# Side-chain swaps in a minibinder against SarZ

The target is the HTH-type transcriptional regulator SarZ from Bacillota.

Target sequence: MNKHGMDTPFSNLFREIGMKLKGSADARLNELGLNSQQGRMIGYIFENQEKGIIQKDLADQFKRKGASITSMLQGLEKKGYIERVISENDERQKYIYVLEKGALLVEEFNKIFSEVENSITSNLSQEETDTLQALLLKVKSNL

Starting binder sequence: SASAFLLEVVAQYAAGRKAVRKLRKRLGPKKNKKLIRRLSRKVFQAFDKGAKRYIELRREENGPKVLSSFERFDFLDLL

This is the structural model for those sequences.
């Protein structure tokens, strides 16, 4: 039935596809007991821990109040993903590191995102996939 | 594979941390503090080196452009 023949079919398709992709990723994250913000924090720490990350760096990076960051870090530490270690030079300063469990979690995130990406075109031929990508790039370039 | 490499890196890190923890318990936390700190640092340095290598291997497997983990999460937040 076409009650909305003058509707926004492409906008609707993008919205529906986006919601399906988000739902798939969220379901996988929920199986791990995590939300997207926790995932962002663990990933950021893992990728930047070499230079020594303190809570202020995370508050700045994530544009959040220190108390909010502290609460999230406590939760991640309780789950065994990270550790906070008192600085040798300043006992008020704690450096933040990913533990073994957290490093494995980064790999799980990569698997989740790869699976979600692959699902976009899994029912398309290579030729259809290439055509879709070219058309989406053409649309993007006009906007 | 980058996944297999990370599993080995993580296993070595866990074993190293366990070994240092056992040594500290046996020697006493106040004695040999400098030695325990040096060993803990070596264990972490090996892990960090492995983590860097893992990121390189992942990029080789996935091609020249790879979104960081937090950039991929930003995409999900937009949806």
């Amino acid at each position: 039935m076409n009650k909305h023949g003058m509707d926004t079919p492409f906008s609707n398709l993008f919205r529906e596809i986006g919601m399906k992709l988000k739902g798939s990723a969220d379901a996988r994250l929920n199986e791990l007991g995590l939300n997207s913000q926790q995932g962002r924090m663990i990933g950021y720490i893992f990728e930047n821990q070499e230079k020594g990350i303190i809570q202020k760096d995370l508050a700045d990076q994530f544009k959040r109040k220190g108390a909010s960051i502290t609460s999230m870090l406590q939760g991640l530490e309780k789950k065994g993903y990270i550790e906070r270690v008192i600085s040798e030079n300043d006992e008020r300063q704690k450096y933040i590191y990913v533990l073994e469990k957290g490093a494995l979690l980064v790999e799980e995130f990569n698997k989740i995102f790869s699976e979600v990406e692959n699902s976009i075109t899994s029912n398309l031929s290579q030729e259809e996939t290439d055509t879709l990508q070219a058309l989406l790039l053409k649309v993007k370039s006009n906007l | 594979s980058a996944s297999a490499f990370l599993l080995e890196v993580v296993a070595q890190y866990a074993a190293g941390r366990k070994a240092v923890r056992k040594l500290r318990k046996r020697l006493g936390p106040k004695k040999n503090k400098k030695l325990i700190r040096r060993l803990s640092r070596k264990v972490f340095q090996a892990f960090d080196k492995g983590a860097k290598r893992y990121i390189e291997l992942r990029r080789e497997e996935n091609g020249p452009k790879v979104l960081s983990s937090f950039e991929r999460f930003d995409f999900l937040d937009l949806l």

All structures and effects on binding here are a model's predictions, presumably reasonable but not measured.

## Step 1

What happens on swapping the binder's phenylalanine 44 to arginine?

Result: The variant ranks higher and becomes the running best. In helix 2, Phe44 lies against target Gln49 and Tyr97. Arginine keeps the Tyr97 contact and adds a salt bridge to target Glu83, so a long, positive side chain seems to suit this spot.

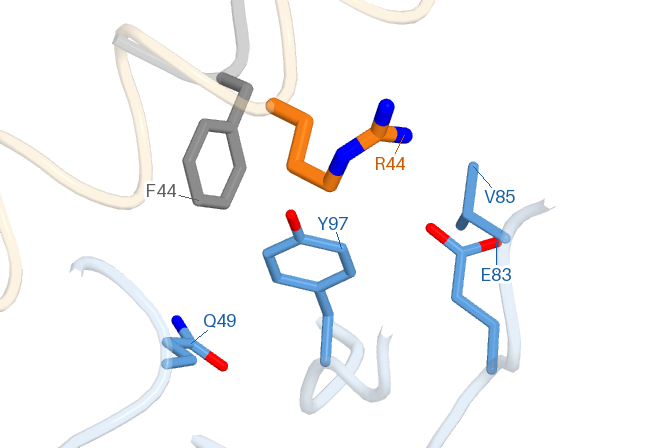
Phenylalanine 44 (gray) to arginine (orange), with target Gln49, Glu83, Val85 and Tyr97 (blue). Each close-up shows one of several predicted models, with close polar atoms joined by dashes; the text counts only contacts that most of the models share.

## Step 2

How does tyrosine 54 to asparagine fare?

Result: It ranks lower and is dropped. From helix 2, tyrosine touches target Phe46 and hydrogen-bonds to Glu107 and Asn110. Asparagine only grazes Phe46 and is probably too short to reach the polar partners. Binder Arg44 also loses its salt bridge.

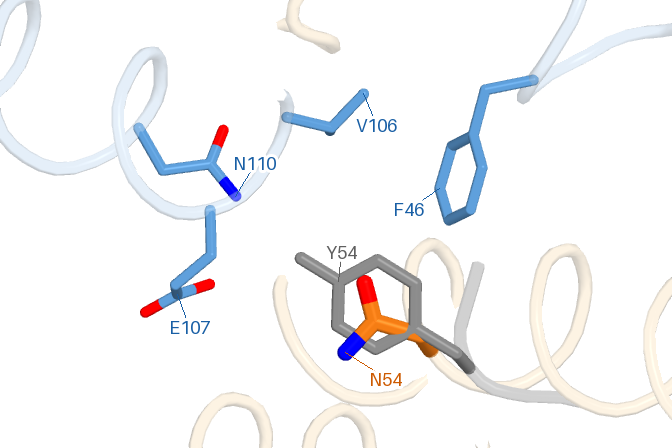
Tyrosine 54 to asparagine, with target Phe46, Glu107 and Asn110.

## Step 3

What follows from arginine 17 to tyrosine, lysine 52 to tyrosine and phenylalanine 73 to leucine?

Result: The design ranks far lower, so the running best stands. Binder Arg17 and Lys52 ordinarily pair with target Glu100 and Glu50, while Phe73 nestles among target residues including Leu29, Phe109 and Phe113. The variant cannot be placed reliably, so blaming lost charges or the lost ring is conjecture.

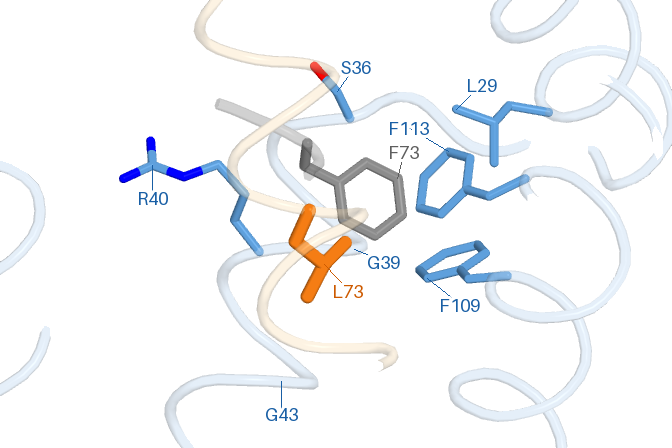
Phenylalanine 73 to leucine, with target Leu29, Arg40, Phe109 and Phe113.

## Step 4

What about leucine 6 to serine, aspartate 74 to isoleucine and leucine 79 to proline?

Result: This set ranks far lower and is discarded. In the running best, Leu6 touches target Phe46 and Glu107, Asp74 pairs with target Arg40, and Leu79 meets target Gly18. Losing packing and a charge pair may hurt, but the new arrangement is uncertain.

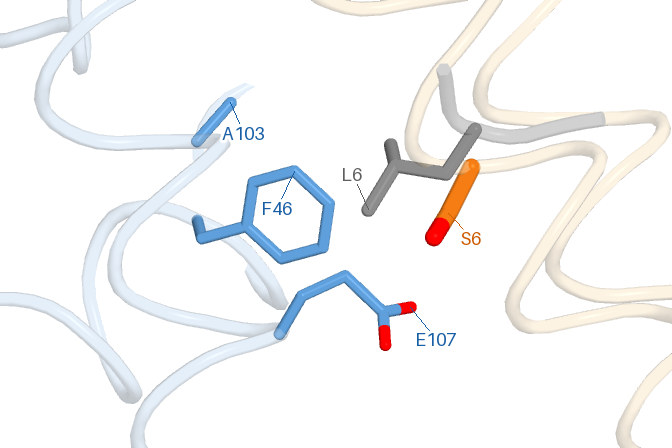
Leucine 6 to serine, overlaid on the earlier pose, with target Phe46, Ala103 and Glu107.

## Step 5

How do leucine 7 to valine, arginine 17 to isoleucine and arginine 72 to glutamate fare?

Result: Together they rank far lower, and none is kept. Beforehand, the three binder residues respectively graze target Leu104, pair with Glu100 and rest on Phe113. No dependable complex emerges, though removing positive charge near an acidic surface is a plausible cost.

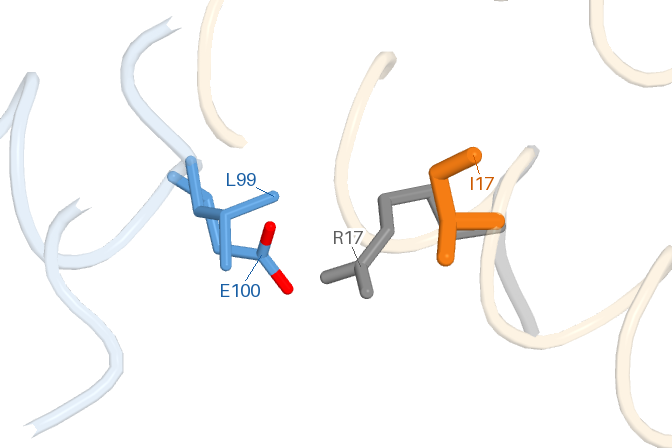
Arginine 17 to isoleucine, overlaid on the earlier pose, with target Leu99 and Glu100.

## Step 6

What comes of phenylalanine 47 to valine, phenylalanine 70 to tyrosine and phenylalanine 75 to histidine?

Result: The variant ranks lower and is set aside. Binder Val47 loses the ring's contacts with target Val98 and Ala103, and His75 lets go of target Leu21. These hydrophobic losses may outweigh binder Tyr70 extending its contacts from target Tyr44 to Arg40 and Gly43.

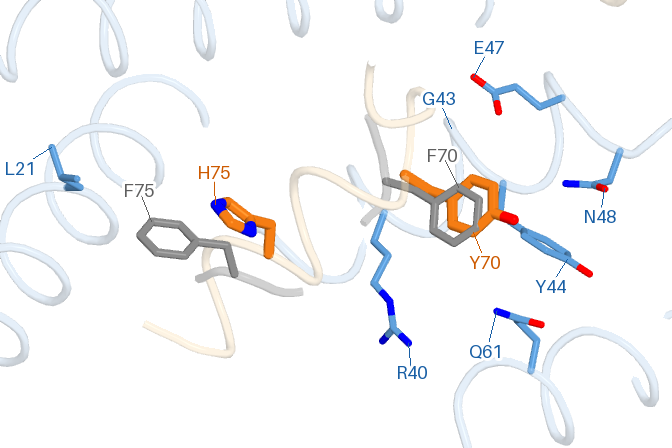
Phenylalanine 70 to tyrosine and phenylalanine 75 to histidine, with target Leu21, Arg40 and Tyr44.

## Step 7

What does serine 69 to valine do?

Result: The rank is about the same, and serine stays. In helix 3, valine replaces serine's hydrogen bond to target Glu47 with a backbone one and touches target Phe109. Binder Phe70 also gains a backbone bond to Glu47, yet the trade appears even.

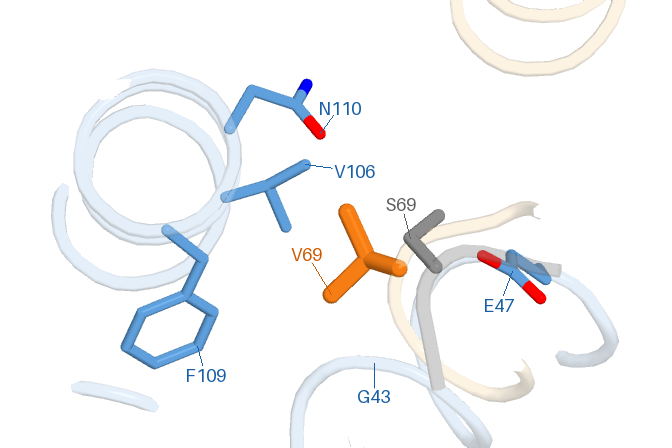
Serine 69 to valine, with target Glu47, Phe109 and Asn110.

## Step 8

What happens with tyrosine 13 to arginine, phenylalanine 47 to asparagine and leucine 67 to lysine?

Result: The combination ranks lower and is not kept. Binder Tyr13 normally covers target Leu99 and Glu100, Phe47 covers target Val98 and Ala103, and the loop's Leu67 has no stable partner. Polar replacements may suit this largely hydrophobic patch poorly, but their placement is unresolved.

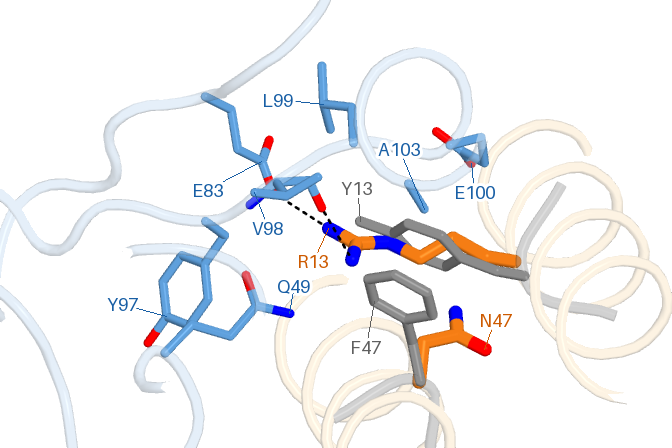
Tyrosine 13 to arginine and phenylalanine 47 to asparagine, with target Val98, Leu99, Glu100 and Ala103.

## Step 9

Where do leucine 6 to asparagine, arginine 44 to methionine and phenylalanine 70 to asparagine leave the design?

Result: It ranks far lower, and the running best holds. The swaps remove side chains that touch target Phe46, pair with Glu83 and lean on Tyr44, respectively. Without a trustworthy model of the complex, any of these losses could matter.

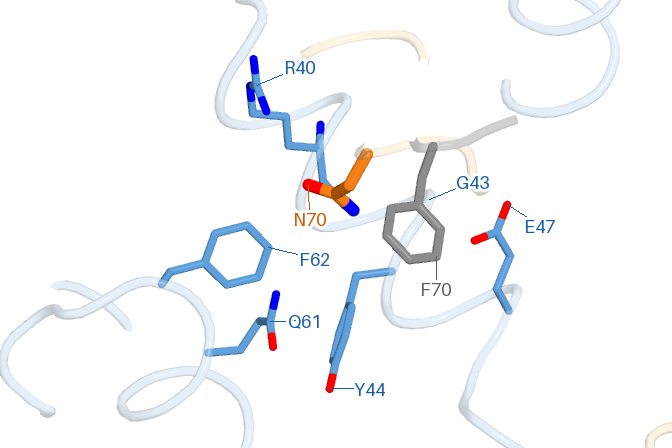
Phenylalanine 70 to asparagine, with target Arg40, Tyr44 and Glu47.

## Step 10

What about serine 3 to glutamate, valine 66 to alanine and aspartate 77 to alanine?

Result: The trio ranks higher and is carried forward. Binder Glu3 trades a hydrogen bond to target Glu107 for a salt bridge to Lys111, despite lying near Glu107's like charge. Ala77 touches target Arg40 without aspartate's salt bridge, and binder position 66 still has no stable contact. No single swap can be credited.

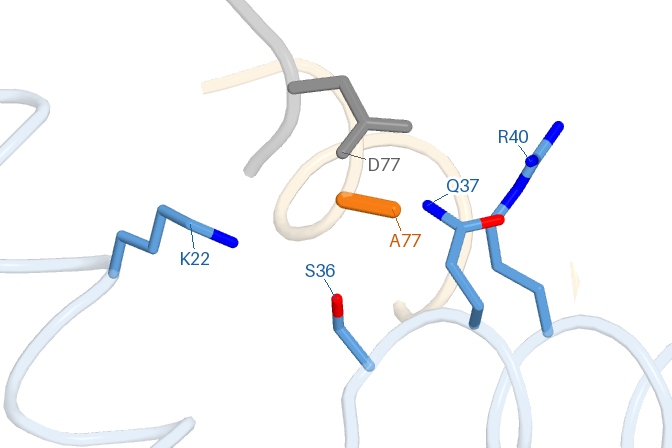
Aspartate 77 to alanine, with target Ser36, Gln37 and Arg40.

## Step 11

How do phenylalanine 47 to valine, aspartate 48 to isoleucine and tyrosine 54 to proline fare?

Result: They rank far lower and are dropped. The original helix 2 residues respectively contact target Val98 and Ala103, Gln49 and Glu50, and Phe46, Glu107 and Asn110. Proline may disrupt this helix, although the variant's position is too uncertain to tell.

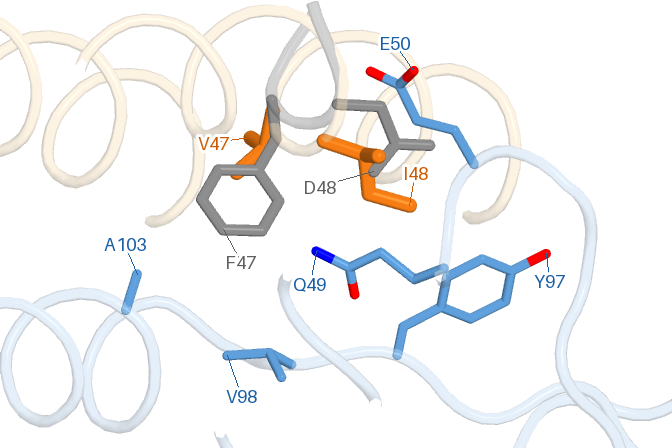
Aspartate 48 to isoleucine and phenylalanine 47 to valine, with target Gln49, Glu50, Val98 and Ala103.

## Step 12

What does alanine 77 to glycine do?

Result: The rank hardly moves, so alanine stays. Glycine gives up this helix 3 position's contact with target Arg40, suggesting that the methyl group contributes little.

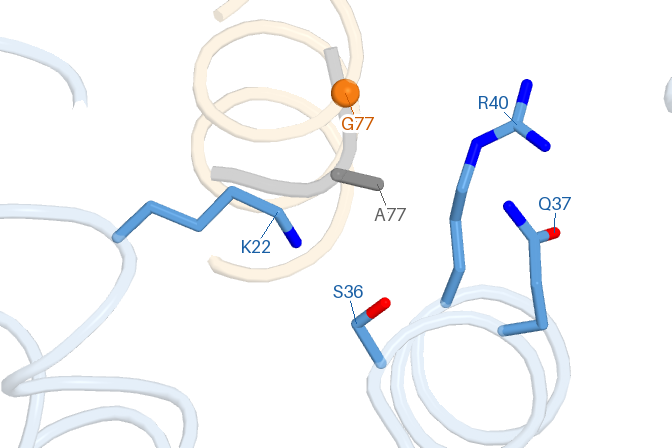
Alanine 77 to glycine, with target Ser36, Gln37 and Arg40.

## Step 13

And alanine 77 to aspartate?

Result: The two rank about level, and alanine again stays. The salt bridge to target Arg40 returns, while nearby contacts come and go. Position 77 seems tolerant, so the gain in step 10 probably involves the other swaps.

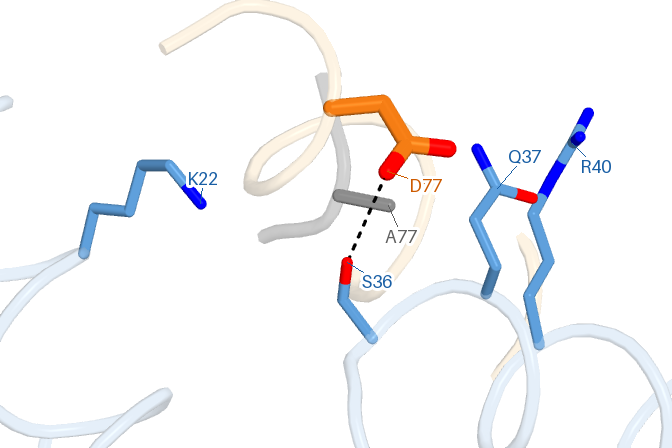
Alanine 77 to aspartate, with target Ser36, Gln37 and Arg40.

## Step 14

How does aspartate 48 to isoleucine fare alone?

Result: It ranks higher, giving a new running best. Aspartate hydrogen-bonds to target Gln49 but sits against the acidic Glu50. Isoleucine lies against both and target Tyr97, and binder Arg44 regains its bridge to target Glu83. Better packing and less repulsion probably help, which points to the other swaps for the drop in step 11.

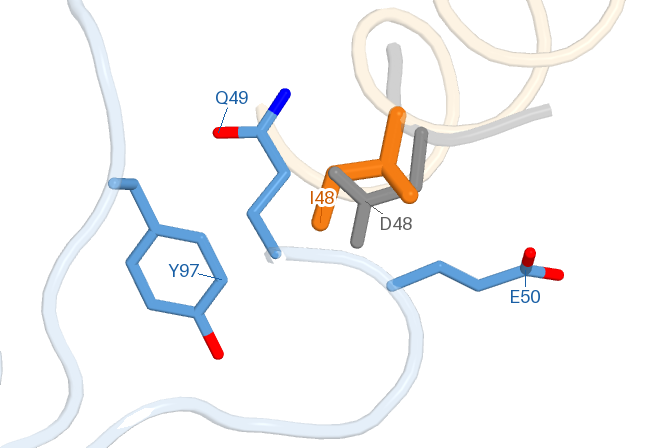
Aspartate 48 to isoleucine, with target Gln49, Glu50 and Tyr97.

## Step 15

What follows from tyrosine 13 to glutamine, tyrosine 54 to arginine and arginine 58 to lysine?

Result: Ranking far lower, the variant is discarded. It gives up rings that rest on target Leu99 and Phe46, and alters a residue that pairs with target Glu107. Its own contacts cannot be predicted reliably, leaving the cause open.

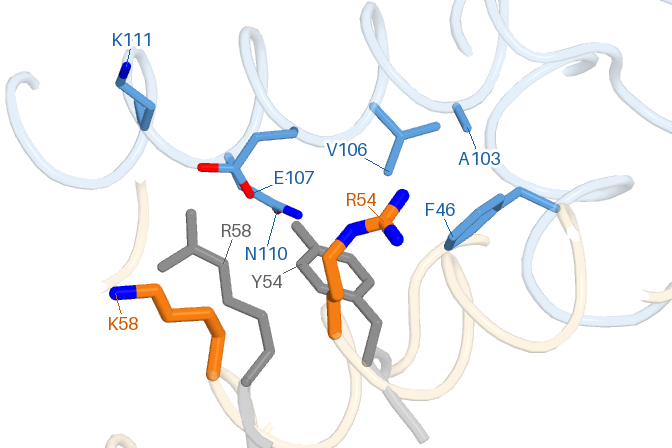
Tyrosine 54 to arginine and arginine 58 to lysine, overlaid on the earlier pose, with target Phe46, Glu107 and Asn110.

## Step 16

What happens with tyrosine 54 to lysine?

Result: It roughly ties with the running best, which keeps tyrosine. A salt bridge to target Glu107 replaces tyrosine's packing and hydrogen bonds. Unlike asparagine in step 2, lysine reaches that glutamate, which may compensate.

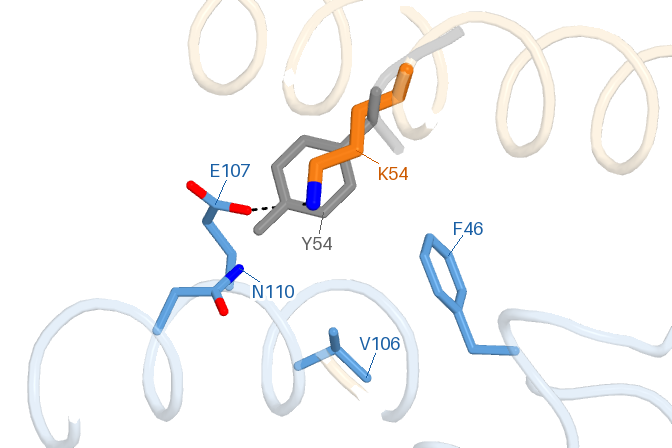
Tyrosine 54 to lysine, with target Phe46, Glu107 and Asn110.

## Step 17

What comes of glutamate 3 to serine, serine 69 to valine and phenylalanine 70 to threonine?

Result: The design ranks higher, and all three are kept. Binder Ser3 exchanges the bridge to target Lys111 for a hydrogen bond to Glu107, while Val69 rests on target Phe109 and Asn110. Thr70 sheds the ring's broad packing but adds a hydrogen bond to target Glu47. Valine alone is neutral in step 7, so the gain may need the other swaps.

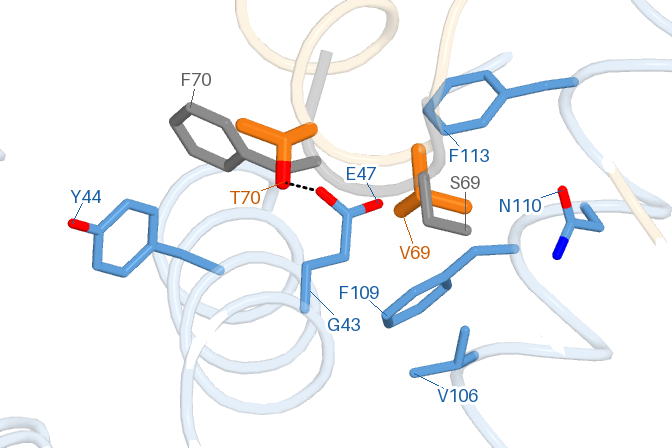
Phenylalanine 70 to threonine and serine 69 to valine, with target Tyr44, Glu47, Phe109 and Asn110.

## Step 18

What about isoleucine 55 to methionine, threonine 70 to isoleucine and phenylalanine 73 to serine?

Result: This set ranks lower and is not adopted. Binder Met55 preserves contacts with target Phe46 and Glu47, but Ile70 replaces its hydrogen bonds to Glu47 with packing. Ser73 retains only target Arg40, losing Leu29, Gly39, Phe109 and Phe113. Vacating that hydrophobic pocket is a likely cost, though it is not tested alone.

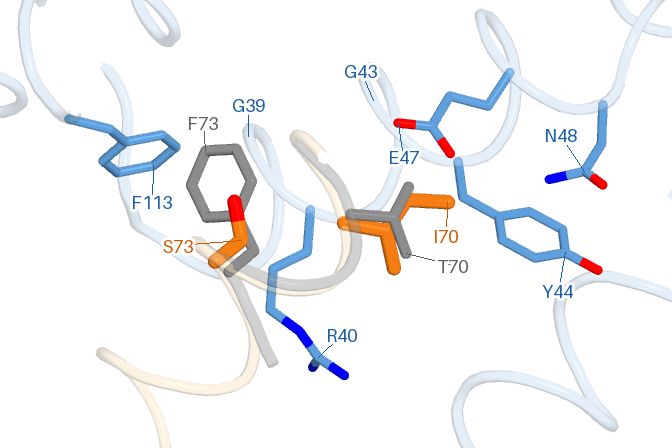
Phenylalanine 73 to serine and threonine 70 to isoleucine, with target Arg40, Tyr44, Glu47 and Phe113.

## What SarZ wants from a binder

The best design comes from step 17 and ranks far higher than the start, differing from it by Arg44, Ile48, Ala66, Val69, Thr70 and Ala77.

Final sequence: SASAFLLEVVAQYAAGRKAVRKLRKRLGPKKNKKLIRRLSRKVRQAFIKGAKRYIELRREENGPKALSVTERFDFLALL

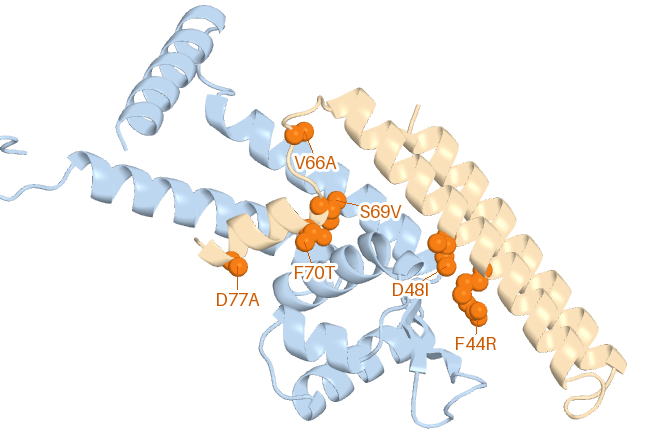
The final complex, with the target pale blue, the binder pale orange and side chains that differ from the start as orange spheres.

In binder helix 2, single swaps show that the predictions favor arginine at 44, beside target Glu83, and hydrophobic isoleucine at 48, against target Gln49, Glu50 and Tyr97. Position 54 appears to need a side chain that reaches target Glu107, such as tyrosine or lysine.

Grouped swaps give less certain guidance. They favor binder rings at 13 and 47 for the target patch from Val98 to Ala103, and at 73 for the pocket of target Leu29, Phe109 and Phe113. They also favor leucine at 6, valine at 69 beside a hydrogen-bonding threonine at 70, and positive charges at 17, 52 and 58, facing target Glu100, Glu50 and Glu107. Binder position 77 accepts alanine, glycine or aspartate.

The predictions argue against an acid at 48, a short side chain at 54 and, more tentatively, proline within helix 2 or stripping the rings from 13, 47 and 73.